Designing a minibinder against a Fur-family nickel uptake regulator

Target, a Fur-family nickel uptake regulator from Actinomycetota (possibly one domain of it): MDTTLKSTLHRKGLRMTPQRQLVLEAVRELGHATPEQICARVQSAAPAVNITTVYRTLDLLEELRLVRHTHLGHGAPKYSEREHEHVHLVCHSCGSVVEAPTEVMEELAAQLRAKQGFVLDVTHVALSGRCAECATAEEAE

Starting binder, 67 residues: GLEREIYEFLREMFREGYHDKYYLSYEFYKRFLGSGSHSDENEEEIERENQRKLEIFLRVYREFLRQ

A model of the two together, with the target as the first chain:
């Protein structure tokens, strides 16, 4: 069971279904594949799944930022799993580095886009501050 | 109706150099079918309707190629 997929669906008010899990697994296994190739892989396990269910599931998974697609020329789009990237939180007191999900940057990225027209590359962000231990120790004084 | 809209879509795409069957079916899905909001309430009805419309698209596509 993919707990990340299940929890992500739950946050959107959606349930886990076999079709949703099978499509994501097919994308992972194929690495870089067209919807038709994904559909064929899913059908090996669930023959009743049709291509429009696959298209719609891929739309959902992309909305959830779990997959992405590219177009090359006039061919069908190719889907791949979106790599899990992190924001680095650097403590300037002790030097520790902690990783946070890129989702924490979503509101900031939107504001920079709206107000400055700046497209933040969240995969290359490091934030400086104080870790919980250092912050708690200094406040306890 | 839908068949006429599909025919005009195919004319546009071929004029622009898009001939790949799988690209065209994917673009048809995106433009005419169901990239709307996701909910569990009506999902089965949406999927059935999309499948019916895609089958119409594929039929018109085959007829379009014969001309």
């Amino acid at each position: 069971m993919d707990t990340t997929l299940k929890s992500t669906l739950h946050r959107k008010g959606l349930r886990m279904t076999p079709q949703r899990q099978l499509v994501l697994e097919a994308v992972r296994e194929l690495g870089h594949a067209t919807p038709e190739q994904i559909c064929a892989r899913v059908q090996s396990a669930a023959p009743a799944v049709n291509i429009t269910t696959v298209y719609r599931t891929l739309d959902l998974l992309e909305e959830l930022r779990l997959v992405r697609h590219t177009h090359l020329g006039h061919g069908a789009p190719k889907y791949s799993e979106r790599e899990h990237e992190h924001v680095h939180l650097v403590c300037h007191s002790c030097g520790s580095v902690v990783e946070a999900p890129t989702e924490v940057m979503e509101e900031l990225a939107a504001q920079l886009r709206a107000k400055q027209g700046f497209v933040l590359d969240v995969t290359h962000v490091a934030l400086s501050g104080r870790c919980a231990e250092c912050a708690t120790a200094e406040e306890a004084e | 109706g839908l068949e006429r809209e599909i025919y005009e879509f195919l004319r546009e795409m071929f004029r622009e150099g898009y001939h790949d069957k799988y690209y065209l079916s994917y673009e048809f899905y995106k433009r005419f079918l169901g990239s709307g909001s996701h909910s569990d309430e009506n999902e089965e009805e949406i999927e059935r309707e999309n499948q019916r419309k895609l089958e119409i698209f594929l039929r018109v596509y085959r007829e379009f190629l014969r001309q």

The site centred on the target helix bearing Thr52, Tyr55, Arg56 and Asp59. On one side, the binder's second helix reached target Glu36 and the strand-and-loop surface from His69 to Tyr79. On the other, a binder loop met target Leu14, Arg15 and Arg20, while the binder's third helix ran along the central target helix. All structures here were model-generated, and the effects on binding were predicted from them rather than measured.

Each variant carried changes in the binder and was compared with the template, the best design up to that point.

1. Asp20→Trp/Gln51→Thr was predicted to be deleterious. Trp20 rested against target His74, and Thr51 exchanged packing for a hydrogen bond with target Asn50. However, binder Tyr26 and Tyr29 lost their hydrogen bonds to target Tyr79 and Asp59, which may have outweighed the local gains.

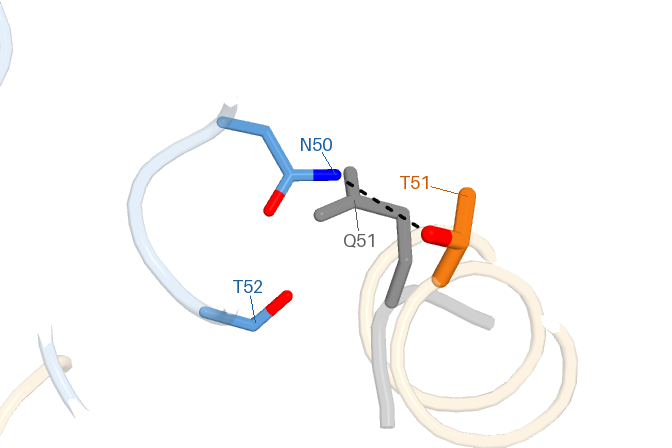
Gln51→Thr beside target Asn50 and Thr52, with the old side chain gray, the new one orange and target residues blue. Here and below, any dashes link polar atoms that lie close in one sampled model; the discussion ignores those that don't recur across predictions.

2. With Tyr23→Phe/Tyr26→Met, the modelled interaction got weaker. Phe23 kept target His71 and Gly75 but let go of His74 and Ala76. Met26 touched target Tyr79 without hydrogen bonding to it and no longer reached His71. Both changes removed a hydroxyl and thinned contact with the same loop, so either could have been responsible.

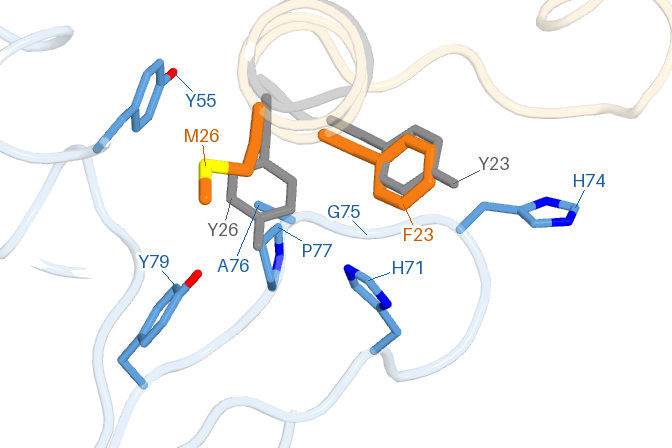
Tyr23→Phe and Tyr26→Met near target Tyr55, His71, His74 and Tyr79.

3. Tyr26→Trp/Glu47→Leu improved the modelled interface and became the template. The indole preserved the tyrosine's contacts with target Tyr55, His71 and Pro77, still hydrogen bonded to Tyr79, and extended to His69. Leu47 stayed against target Thr53 and added Arg56, whose aliphatic stem can suit a nonpolar neighbour. Broader packing probably helped, although neither change was tested alone.

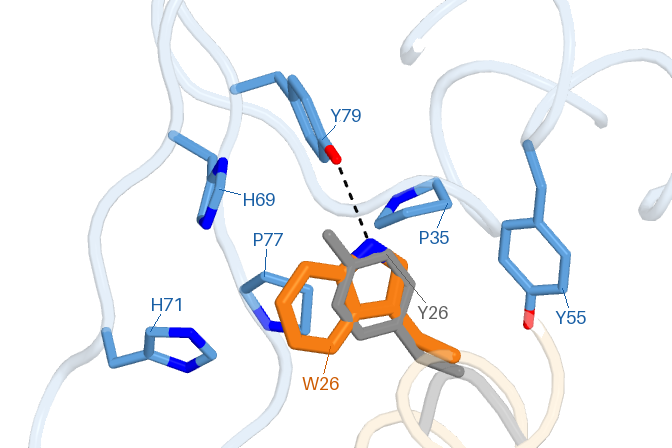
Tyr26→Trp among target Tyr55, His69, His71, Pro77 and Tyr79.

4. Leu47→Asp/Asn50→Met gave a poorer predicted binder. Asp47 formed a salt bridge with target Arg56 at the expense of the leucine's packing, and Met50 lay against target Thr52 and Arg56. Binder His38 and Glu43 also stopped packing against that arginine, suggesting that an extra charge pair did not repay the disturbance around it.

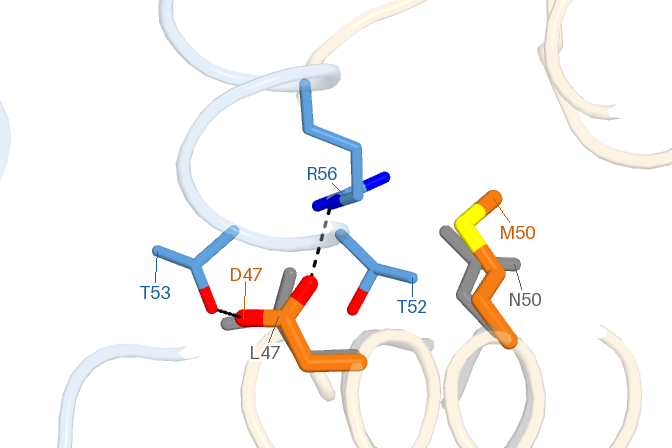
Leu47→Asp and Asn50→Met beside target Thr52, Thr53 and Arg56.

5. Tyr29→Trp/Ser35→Asp was expected to reduce affinity sharply. The binder could not be placed reliably on the target, leaving no new contacts to interpret. Tyr29 had lain against target Tyr55 and Arg56 and hydrogen bonded to Asp59, whereas Ser35 had no stable partner. A poor fit for the bulkier indole is plausible but unproven.

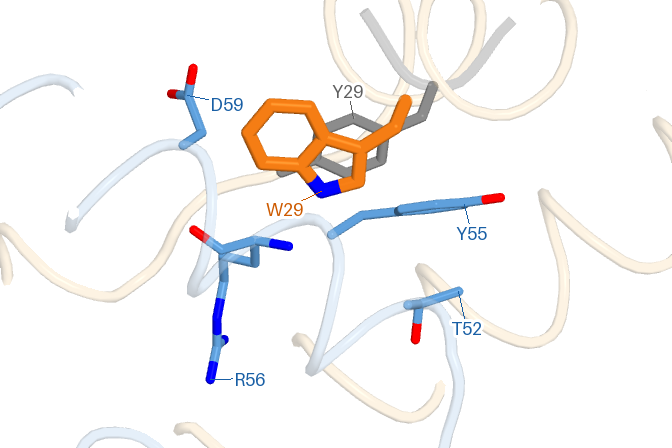
Tyr29→Trp with target Tyr55, Arg56 and Asp59.

6. After Ser25→Asn/Glu43→Asp, the modelled interface deteriorated. The serine's hydrogen bond to target Tyr55 gave way to a glancing contact. Asp43 retained the salt bridge to target Arg56 but, being a methylene shorter, lost the accompanying packing. Side-chain length seemed to matter even with polarity conserved.

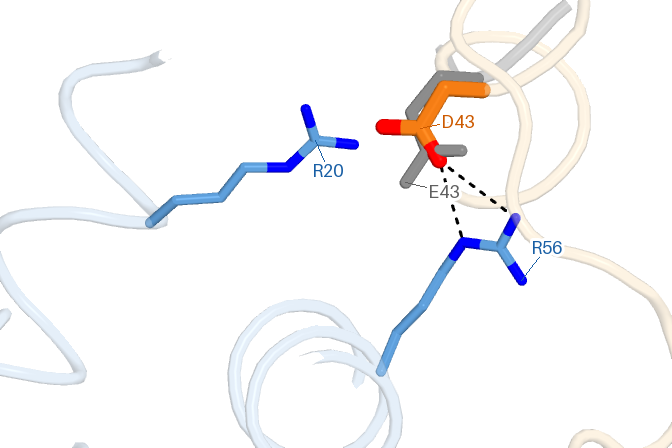
Glu43→Asp near target Arg20 and Arg56.

7. Tyr29→Met/Ser39→Met was predicted to be strongly deleterious. No dependable bound arrangement emerged, so contacts cannot explain the result directly. Ser39 had only grazed target Leu14, which makes removal of the Tyr29 ring and hydroxyl from the centre of the site the likelier cause.

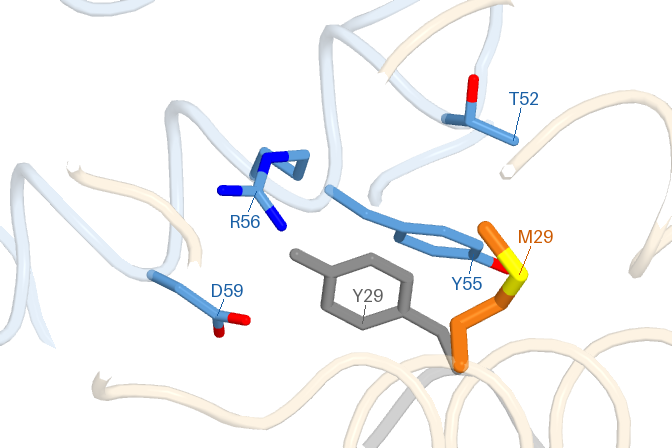
Tyr29→Met with target Tyr55, Arg56 and Asp59.

8. Tyr22→Glu/Asn50→Asp was expected to enhance affinity, and both changes entered the template. Where the tyrosine had simply leaned on target Glu36, Glu22 hydrogen bonded to target Thr34 and the Glu36 backbone and also touched Ala76. These bonds apparently compensated for bringing two carboxylates close together. Asp50 kept the contact with target Thr52, and its own contribution was not isolated.

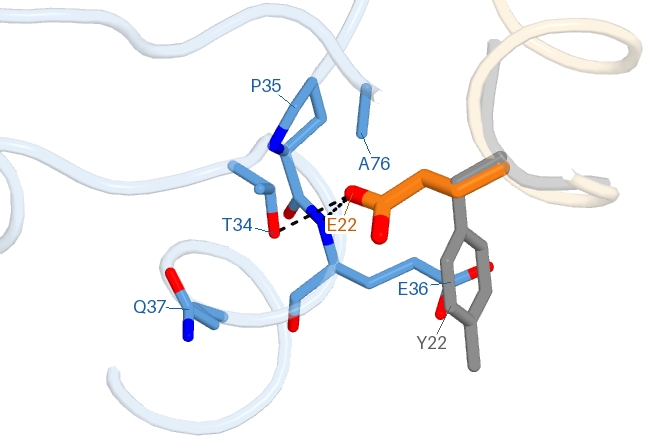
Tyr22→Glu beside target Thr34, Glu36 and Ala76.

9. Asp40→Glu/Gln51→Asn was predicted to be roughly neutral, and the template stood. Glu40 kept the salt bridge to target Arg15 but lost Leu14, Arg20 and the bond to the Arg15 backbone. Asn51 gave up hydrogen bonds to target Asn50 and Thr52, as did binder Tyr29 to target Asp59. Gains elsewhere, including a salt bridge from binder Lys21 to target Glu36, may have balanced these losses.

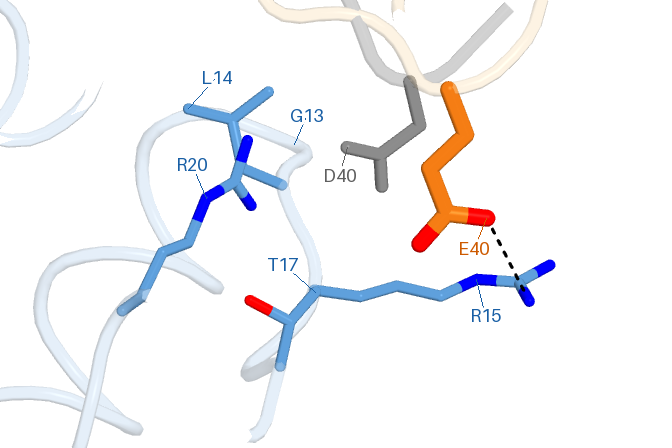
Asp40→Glu near target Leu14, Arg15 and Arg20.

10. With Glu22→Lys/Ile46→Gln, the modelled interaction got much weaker. Lys22 touched target Glu36 without forming a salt bridge, and the glutamate's hydrogen bonds disappeared. This spot may favor a hydrogen-bond acceptor over a complementary charge. Gln46 still met target Arg56, but binder Glu43 lost its hold on that arginine, another possible cost.

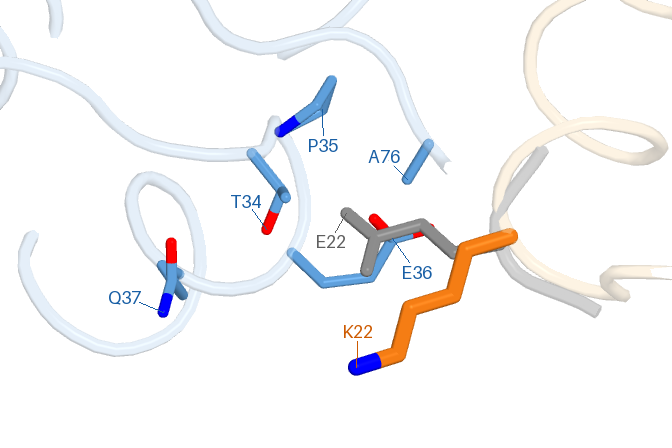
Glu22→Lys beside target Thr34, Glu36 and Ala76.

11. Tyr18→Asn/Glu43→Asp made a far poorer predicted binder. Asn18 gained a hydrogen bond to target His74 while the backbone of binder Gly17 lost its own. Asp43 no longer bridged to target Arg20 or Arg56, and binder Glu22 was partly dislodged. As in variant 6, aspartate appeared too short to do all the work of Glu43.

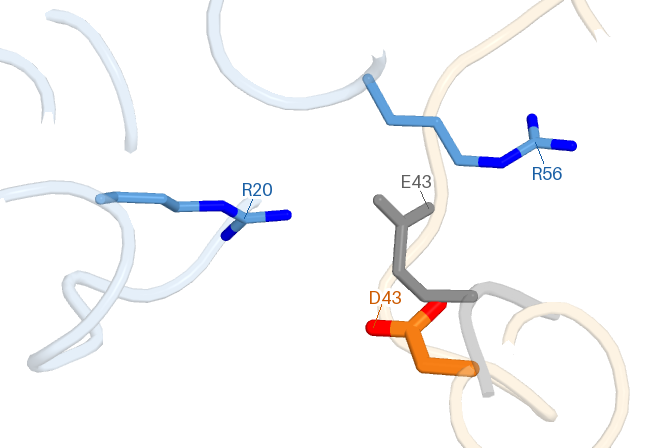
Glu43→Asp with target Arg20 and Arg56.

12. The modelled interface deteriorated markedly with Tyr18→His/Trp26→Asn. His18 traded packing for a hydrogen bond with target His74. The small Asn26 reached only target Tyr55 and Pro77, abandoning His69, His71 and Tyr79. Binder Glu22 and Ser25 also lost hydrogen bonds, so the indole may help seat the whole second helix.

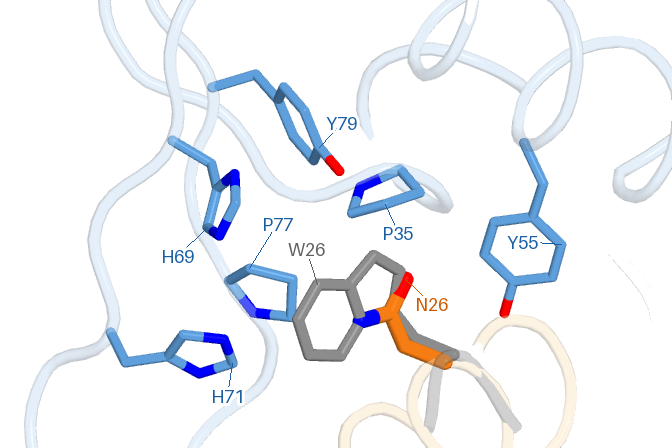
Trp26→Asn among target Tyr55, His69, His71, Pro77 and Tyr79.

13. Trp26→Tyr/His38→Met was expected to reduce affinity greatly. Tyrosine preserved the hydrogen bond to target Tyr79 but missed His69 and His71. Met38 retained target Arg56 while losing Leu14 and Leu60, and binder Glu22 shed several contacts. The penalty probably reflected loosening on both sides of the site.

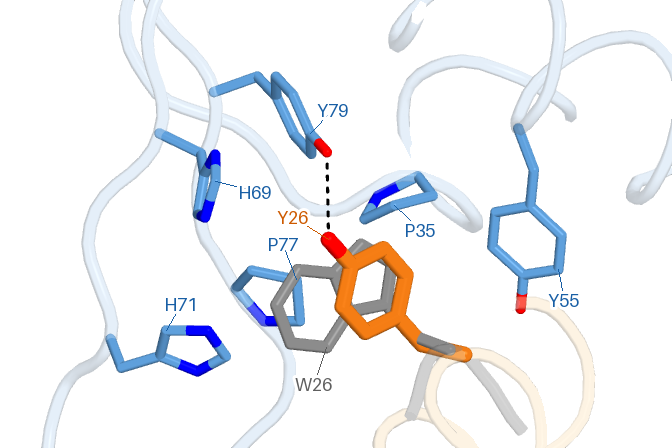
Trp26→Tyr near target Tyr55, His69, His71 and Tyr79.

14. Tyr29→Phe/Ile46→Ala weakened the modelled interaction. Phe29 stayed against target Tyr55 and Arg56 but had no hydroxyl for Asp59. Ala46 scarcely reached target Arg56, from which binder His38 and Glu43 also disengaged. The setback was milder than in the Trp29 and Met29 variants, consistent with a six-membered ring fitting here, though the accompanying changes differed.

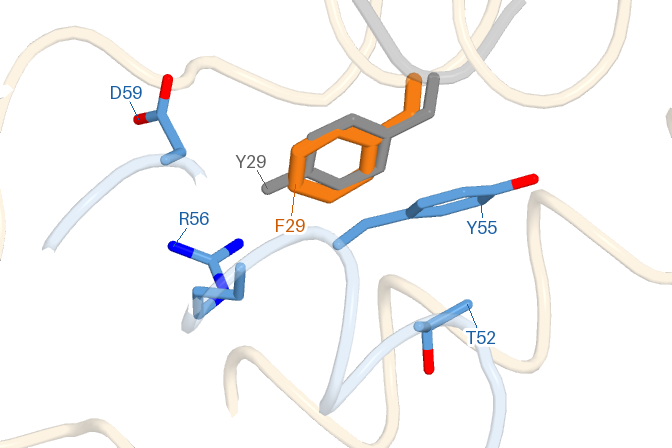
Tyr29→Phe with target Tyr55, Arg56 and Asp59.

15. Tyr23→Ser/Ser35→Tyr was a poorer predicted binder. Ser23 hydrogen bonded to the backbone of target His74 but lost the ring's contact with His71, while Tyr35 found no lasting partner. Binder Trp26 and Lys30 lost their polar links to target Tyr79 and Asp59. The new bond was apparently no substitute for aromatic packing.

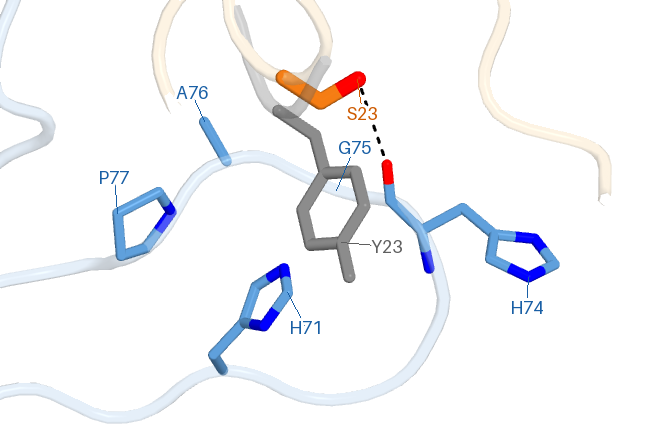
Tyr23→Ser beside target His71, His74 and Gly75.

16. Trp26→Val/Gln51→Glu was predicted to be deleterious. Valine covered only target Tyr55 and Pro77, and Glu51 kept a hydrogen bond to target Asn50 but not Thr52. Binder Ser25, Tyr29 and Lys30 also lost polar contacts. Reduced coverage probably contributed, but the contacts do not clearly explain why this variant suffered less than the one restoring Tyr26.

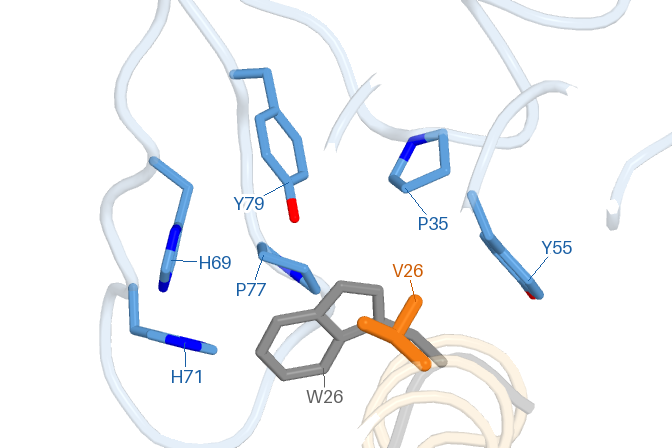
Trp26→Val among target Tyr55, His69, His71, Pro77 and Tyr79.

17. With Trp26→Tyr/His38→Phe, the modelled interaction became far weaker. Tyr26 held target His71 this time but still missed His69, and binder Glu22 again loosened. Phe38, like methionine, touched only target Arg56, suggesting that an aromatic ring alone does not reproduce the histidine's fit against target Leu14 and Leu60.

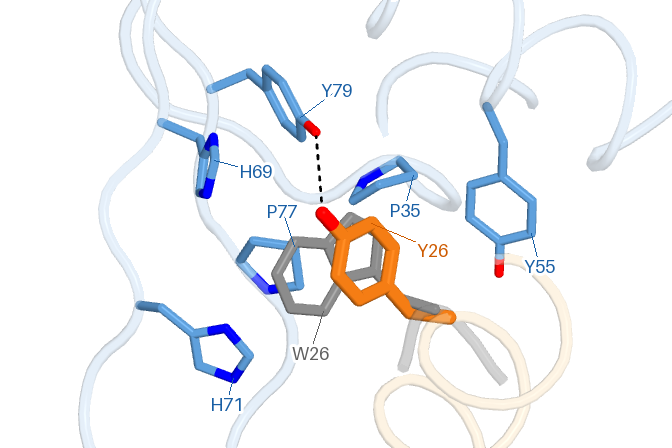
Trp26→Tyr with target Tyr55, His69, His71 and Tyr79.

18. Gly17→Tyr/His38→Lys was expected to reduce affinity substantially. Tyr17 lost the backbone hydrogen bond to target His74, perhaps because the binder loop needs glycine's flexibility. Lys38 made no persistent contact, plausibly repelled by the nearby target arginines. Binder Glu22 also lost its hydrogen bonds to target Thr34 and Glu36.

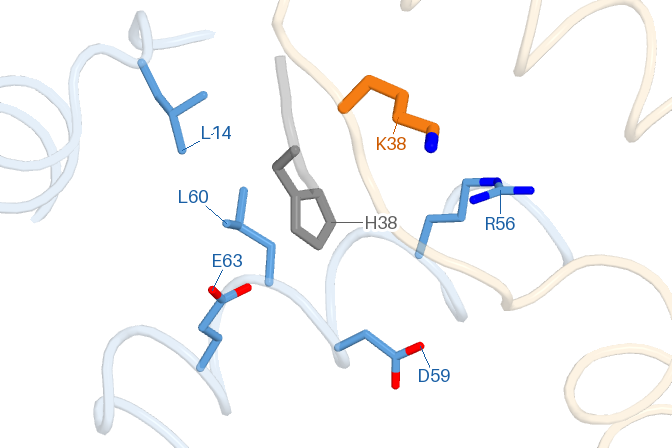
His38→Lys near target Leu14, Arg56, Asp59 and Leu60.

The best design was variant 8, carrying Tyr22→Glu/Tyr26→Trp/Glu47→Leu/Asn50→Asp. It was a far better predicted binder than the starting design, and its interface was modelled with confidence.

Final sequence: GLEREIYEFLREMFREGYHDKEYLSWEFYKRFLGSGSHSDENEEEILREDQRKLEIFLRVYREFLRQ

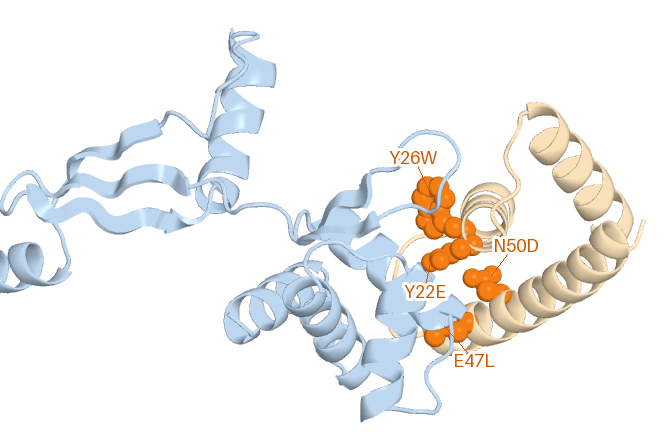
The final complex, with the target pale blue, the binder pale orange and side chains that differ from the start as orange spheres.

For this target, the predictions favor an aromatic face on the binder's second helix. Trp26 supplies a broad ring and a hydrogen bond for the surface formed by target Tyr55, His69, His71, Pro77 and Tyr79. Binder Tyr23 covers target His71, and binder Tyr29 fits against target Tyr55 and Arg56 while reaching Asp59. Beside these rings, the models prefer an acceptor such as Glu22 for target Thr34 and the Glu36 backbone, and the small Ser25 for target Tyr55.

Around target Arg56, they favor packing from binder His38, Ile46 and Leu47, together with Glu43, an acid long enough to pair with target Arg20 as well. Binder positions 40 and 51 tolerated a joint conservative change. Because changes always came in pairs, each single-position preference remains an inference. The predictions argue against shrinking the rings at binder positions 23 and 26, placing tryptophan or methionine at 29, shortening Glu43, introducing lysine at 22 or 38, and giving up established packing for an isolated polar contact.